Editing a minibinder against a Chloroflexota STAS/SEC14 protein

The target is a STAS/SEC14 domain-containing protein from a Chloroflexota bacterium, possibly just one domain of it.

Target sequence: MSDQAADNAQNTGSVEHVGRYVTRELIDNGRITVYHLLSIKREAVDEWITSALETFKNWPSKEPFLVIYDFLESGGLTLTPYIRKRSQELAVARPELMGRAAIVLPRTIGAQAAKMFVLISLQKSRQRRVFFTMDEALAWIRKPDNELGV

Its site centers on a largely hydrophobic helical stretch from Ile109 to Ile120, with Arg42, Pro81, Arg84, Arg107 and Phe132 nearby. The binder has 68 residues in three helices.

Starting binder: QTVKEIIIQMIEKIPKLLKKLKKAIKKGNPEEVEDLTEEIKMYIIPIIILIKAAAKGNAEEIEEFLNQ

Structure prediction before any mutation:
């Protein structure tokens, strides 16, 4: 039942708790999905990845997938090995699906390394970028589709 | 922050990670060894890319991106 409510909520703009440590929110009339993590321990990462994969499976092929992964309150300072391992499942899911994924981390040297590492990890259909504020991430995510790649 | 300063700060993280890796190897903890290896790669690979980009004259583009 809660999984059905989560699917329905993606079109209402409501905030949903997808686990103990992770919320999922739809903004801009359901065009943009936002995940907020309160922890980077393995359980929190699993909650995030499970929900994101479910969102990917049901996403319409003609709509770009626009997502923000907000780590600012997570206590995480960079993309840890476990985060990178689990997020690889997202990177290979639905390779035909266009879009943008913004990763928001506090500004640390580890996050700057992650920013460069993400840049060199090519994914042809969906762009991934690291930002240090939600405002920068939102500005980039909200760019029109004809500006993809800039 | 310049590209050179970012590279130096990333390099400065590596000795501490290597020290932790040495301890993990001595303990015989393979999961910790794998995790530290992946963390070290996340610093080393971008350092190599940044140095190569600087040698090719692309450092300005990378510096702008990193300083957002």

All structures and binding effects here are computed, not measured. Each mutant is made from and compared with the template, the best design so far. Edited residues are the binder's, and their contact partners are the target's.

Leu50 in helix 2 rests on Met116, while Ile62 in helix 3 has no steady partner. Is predicted binding diminished in L50I+I62V?

Result: Yes, diminished, with no reliable placement on the target. Branching nearer the backbone may spoil the fit at 50, though either edit could be responsible.

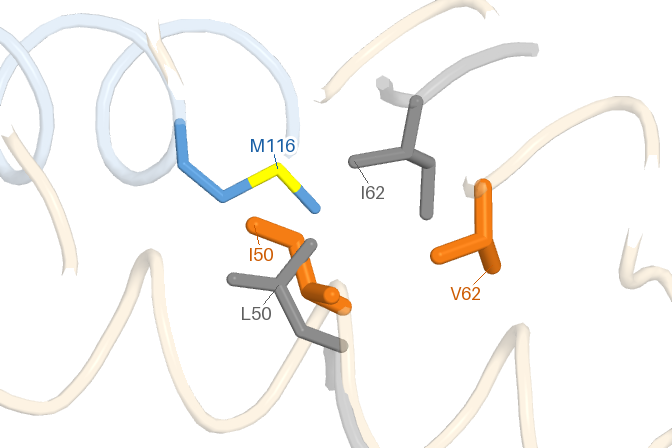
L50I+I62V overlaid on the template's pose near Met116, with old side chains gray, new ones orange and target residues blue. Dashes in these pictures mark polar contacts in a single prediction; some don't hold up in repeat predictions, and the text doesn't count them.

Does L50K, replacing that same Met116 contact, leave the target bound more firmly in the model?

Result: No, far less firmly, and the pose is uncertain. Lysine probably brings a charge where methionine needs a nonpolar neighbor.

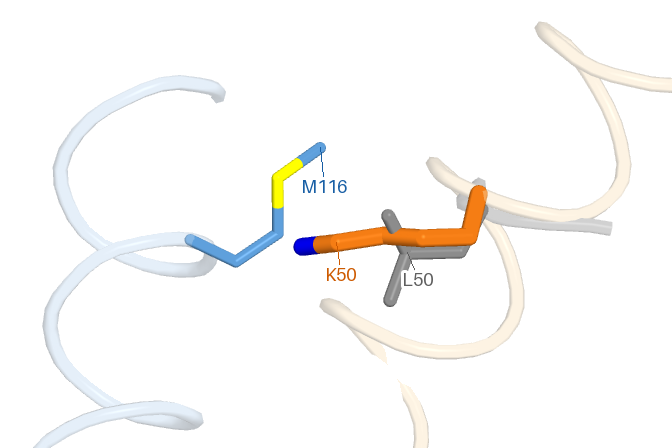
L50K overlaid on the template's pose near Met116.

Glu31 in helix 2 forms a salt bridge with Arg42, and Phe65 in helix 3 lies against Leu119. Would E31Q+F65V be expected to mature affinity?

Result: No, predicted affinity stays about flat. Gln31 loses the bridge and only grazes Lys85, while Val65 still reaches Leu119. Neither the bridge nor the ring seems essential here.

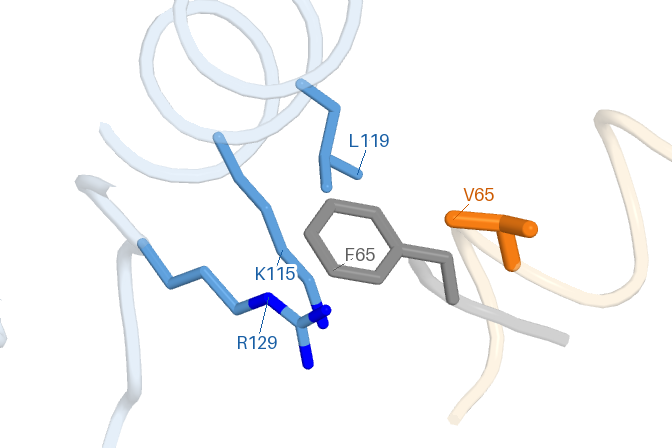
F65V with Lys115, Leu119 and Arg129.

In helix 2, Asp35 touches Pro81, and Glu38 holds Arg84 by a salt bridge and a backbone hydrogen bond. What does D35W+E38W do to modelled binding?

Result: It impairs it severely, leaving no dependable pose. Two bulky rings likely suit this arginine-bearing patch poorly compared with two acids.

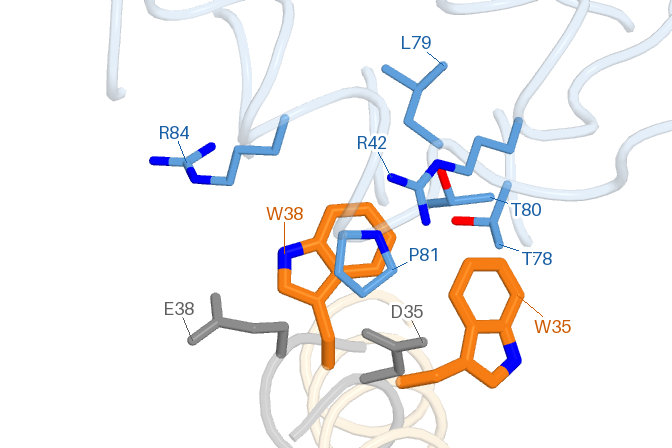
D35W+E38W with Arg42, Pro81 and Arg84.

Leu36 in helix 2 has no steady target contact. Is predicted binding diminished in L36A?

Result: No, it is greatly enhanced, and this mutant becomes the template. Ala36 has no partner either, but the binder's Met10 now meets Gln112, Pro46 meets Ala113, and Leu66 gains a backbone hydrogen bond to Gln112. The smaller side chain may let the helices settle differently.

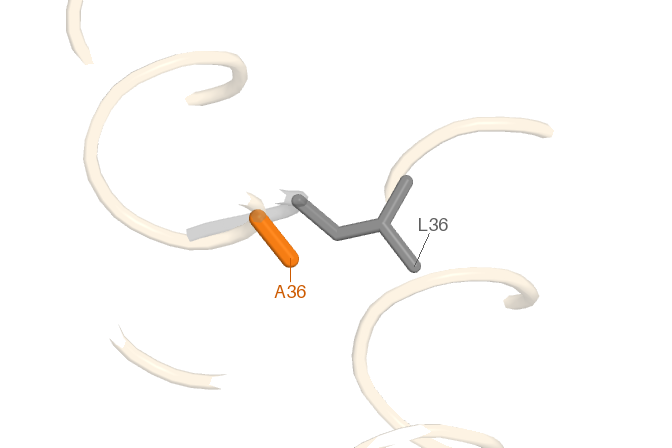
L36A, with no target residue close enough to draw.

Ile6 in helix 1 brushes Ile109 and Gln112. Phe65 now contacts Lys115, Met116 and Leu119, with a backbone hydrogen bond to Lys115. Is I6S+F65W predicted to hold the target more firmly?

Result: No, far less firmly, and its placement is unclear. Tryptophan may be too large, or serine may loosen the binder's own packing.

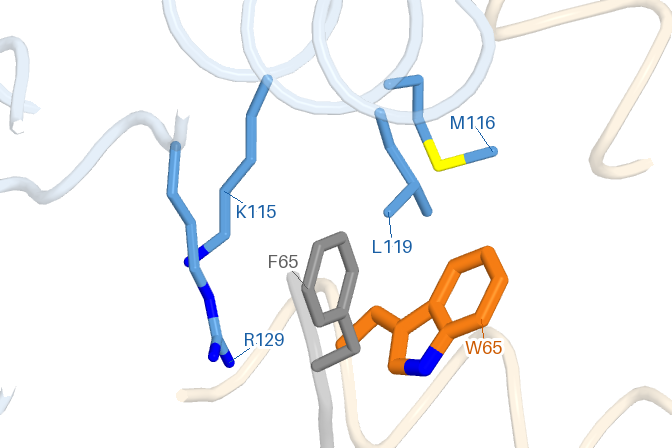
F65W overlaid on the template's pose near Lys115, Met116 and Leu119.

Next to Phe65, Leu66 lies against Lys115 and Met116 and makes backbone hydrogen bonds to Arg107 and Gln112. Would F65I+L66R be expected to mature affinity?

Result: No, it sharply erodes predicted affinity, and no convincing pose emerges. Since valine was tolerated at 65, the likelier cause is arginine's charge beside Lys115 and Met116.

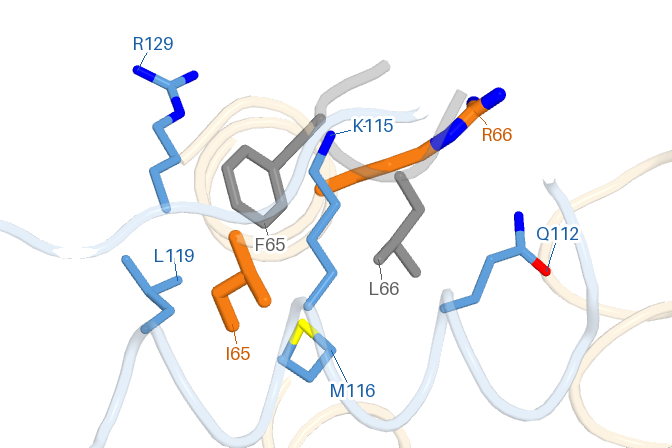
F65I+L66R overlaid on the template's pose near Gln112, Lys115, Met116 and Leu119.

Gln9 in helix 1 touches Ile109, and Pro46 in helix 2 sits against Ala113, Met116 and Phe117. What does Q9K+P46A do to modelled binding?

Result: It enhances it, and both edits are kept. Lys9 retains Ile109, and Ala46 retains Ala113 and Met116. The binder's Leu66 gains packing with Gln112, while Phe65 and Gln68 lose backbone hydrogen bonds to Lys115. Replacing proline may steady the helix, though neither edit is tested alone.

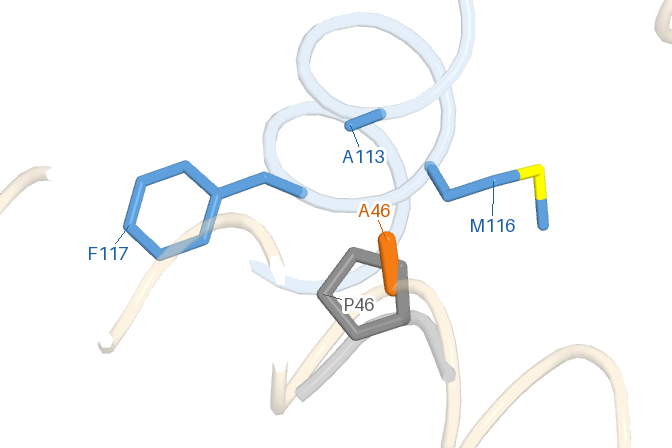
P46A with Ala113, Met116 and Phe117.

Glu31 still pairs with Arg42, and nearby Val33 has no steady partner. Is predicted binding diminished in E31Q+V33T?

Result: Yes, greatly. Gln31 only skims Arg42, and Thr33 has no partner. The binder's Leu66 loses its Gln112 packing as Phe65 regains its bond to Lys115. E31Q was tolerated before, so either polar Thr33 unsettles the binder or the bridge matters more in this template.

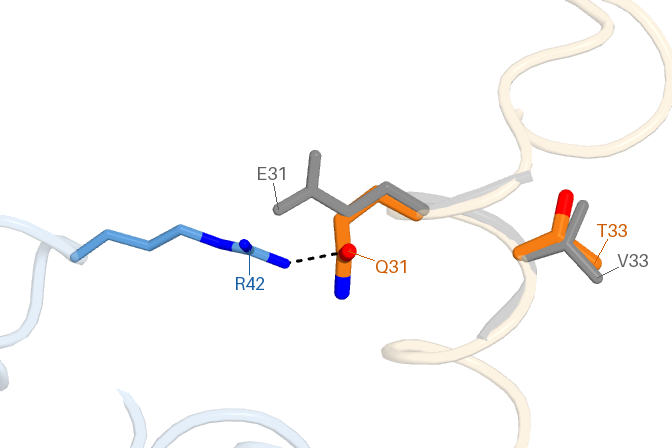
E31Q+V33T near Arg42, with the old binder overlaid on the new pose.

Ile49 in helix 2 contacts Met116 and Ile120, while Glu64 in helix 3 has no steady partner. Does I49L+E64K bind the target more firmly in the model?

Result: Yes, more firmly, and both edits carry forward. Leu49 keeps the same partners, and Lys64 has none. The binder's Asn67 gains a hydrogen bond to Arg107, replacing backbone bonds from Leu66 and Asn67. Leucine may fit the patch or the helix better, but the credit cannot be divided.

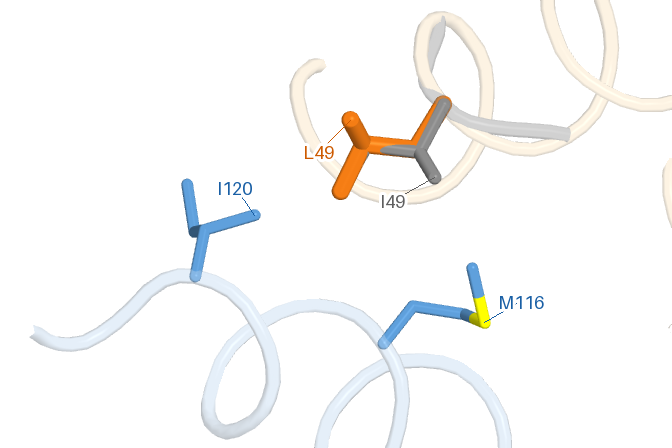
I49L with Met116 and Ile120.

In helix 3, Glu60 lacks a steady partner, and Asn67 has that bond to Arg107. Would E60K+N67S be expected to mature affinity?

Result: Yes, predicted affinity matures, making this the template. Lys60 has no partner, Ser67 only brushes Arg107, Phe132 and Glu136, and the binder's Leu66 gains contact with Lys115. These contacts do not clearly explain the gain.

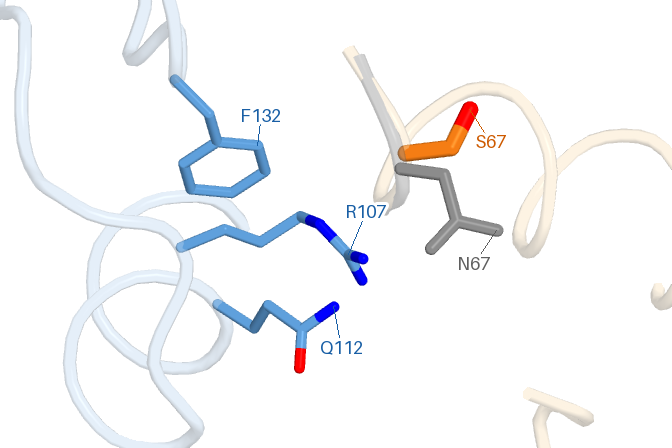
N67S with Arg107, Gln112 and Phe132.

Terminal Gln68 makes a backbone-to-backbone hydrogen bond with Phe132 and touches Glu136. What does Q68L do to modelled binding?

Result: It impairs it badly, and the pose becomes uncertain. Leucine could make the same backbone bond, so the polar side chain probably matters beside Glu136.

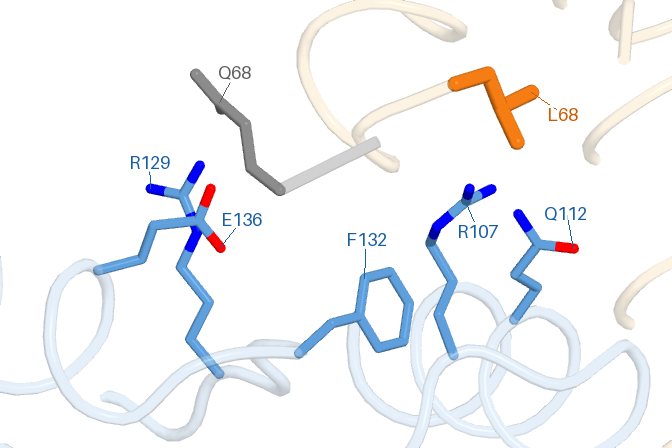
Q68L overlaid on the template's pose near Arg107, Phe132 and Glu136.

Lys13 in helix 1 leans on Ile109. Is predicted binding diminished in K13R?

Result: No, it is essentially undiminished, and the template stays. Arg13 keeps the contact, presumably because both side chains offer a long nonpolar stem.

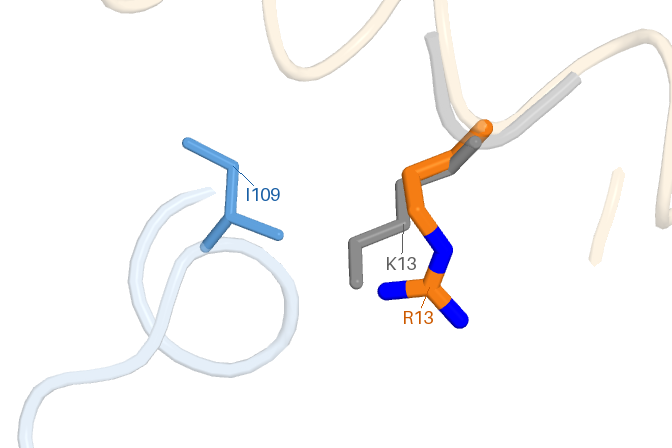
K13R with Ile109.

Terminal Gln1 grazes Arg107, Ile109 and Gln112. Leu66 nestles among Gln112, Lys115 and Met116, with a backbone hydrogen bond to Gln112. Is Q1H+L66E predicted to hold the target more firmly?

Result: No, far less firmly, with no trustworthy pose. Gln1 makes so little contact that losing leucine's nonpolar packing is the likelier cause.

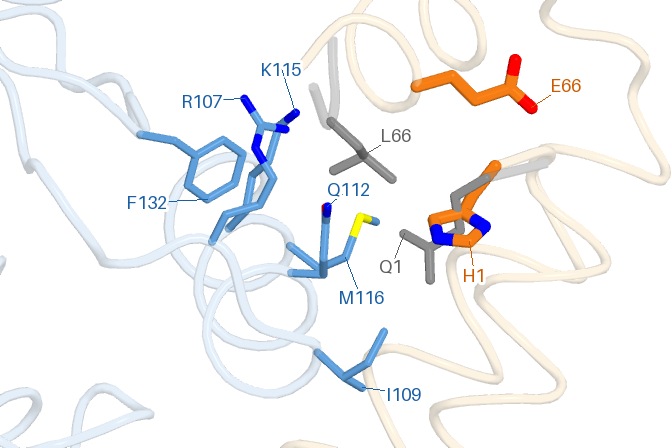
Q1H+L66E with Arg107, Ile109, Gln112, Lys115 and Met116.

In helix 2, Met42 reaches Arg84, Ala113, Ala114 and Phe117, and Tyr43 covers Gly110 and Ala113. Would M42L+Y43Q be expected to mature affinity?

Result: No, predicted affinity erodes steeply, and the binder has no clear placement. These small target residues probably leave room that a long chain and a flat ring fill better.

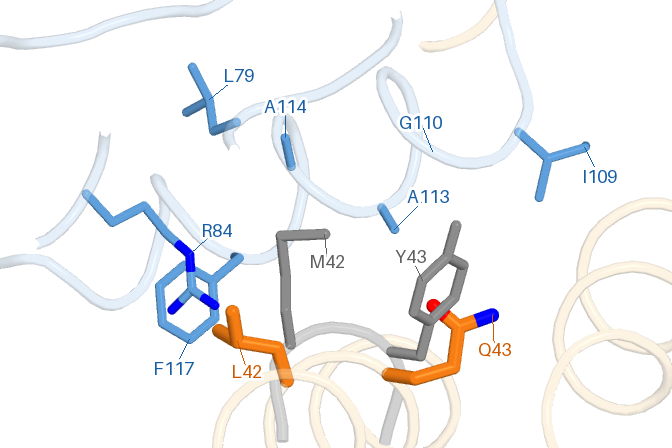
M42L+Y43Q overlaid on the template's pose near Arg84, Gly110, Ala113 and Phe117.

Asp35 now forms a salt bridge with Arg42 besides touching Pro81, and Ala46 faces Ala113 and Met116. What does D35V+A46K do to modelled binding?

Result: It impairs it heavily, with no reliable pose. Valine cannot form the bridge, and lysine likely crowds a nonpolar spot; either could suffice.

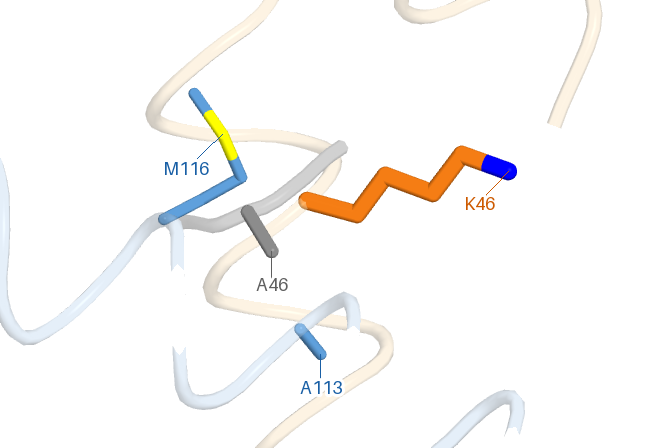
A46K with Ala113 and Met116.

Ala46 and Leu66 both touch Met116, with Ala46 also on Ala113 and Leu66 on Gln112 and Lys115. Is predicted binding diminished in A46E+L66F?

Result: Yes, greatly, and the pose is doubtful. Glutamate may bury a charge, as suspected for lysine at 46, and phenylalanine may be too bulky at 66.

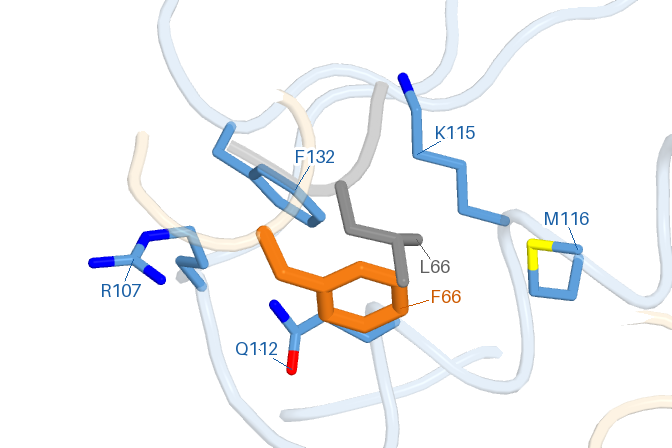
L66F overlaid on the template's pose near Gln112, Lys115 and Met116.

The best design carries Q9K+L36A+P46A+I49L+E60K+E64K+N67S. It is predicted to bind far better than the start, with a confidently modelled interface.

Final binder: QTVKEIIIKMIEKIPKLLKKLKKAIKKGNPEEVEDATEEIKMYIIAIILLIKAAAKGNAKEIEKFLSQ

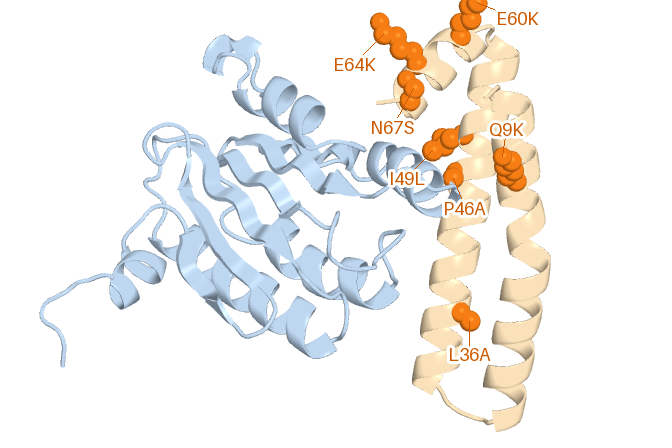
The final complex, with the target pale blue, the binder pale orange and side chains changed from the start as orange spheres.

The predictions favor a nonpolar face over the target's Ala113, Met116, Phe117 and Ile120. On the binder, that means long Met42, aromatic Tyr43, small Ala46, hydrophobic Ile45 and Ile62, and leucines at 49, 50 and 66. Binder Met10 and the stems of Lys9 and Lys13 cover target Ile109, with arginine also acceptable at 13. Position 65 suits a hydrophobic residue no larger than phenylalanine.

At the edges, the predictions favor binder acids at 31, 35 and 38 facing target Arg42 and Arg84, though the case for 31 is mixed, and polar Gln68 beside target Glu136. Away from the interface, they favor alanine over leucine at 36.

They disfavor charge at 46, 50 and 66, tryptophans at 35 and 38, and leucine at 68. Of these warnings, only L50K and Q68L rest on single edits; the others are inferred from pairs.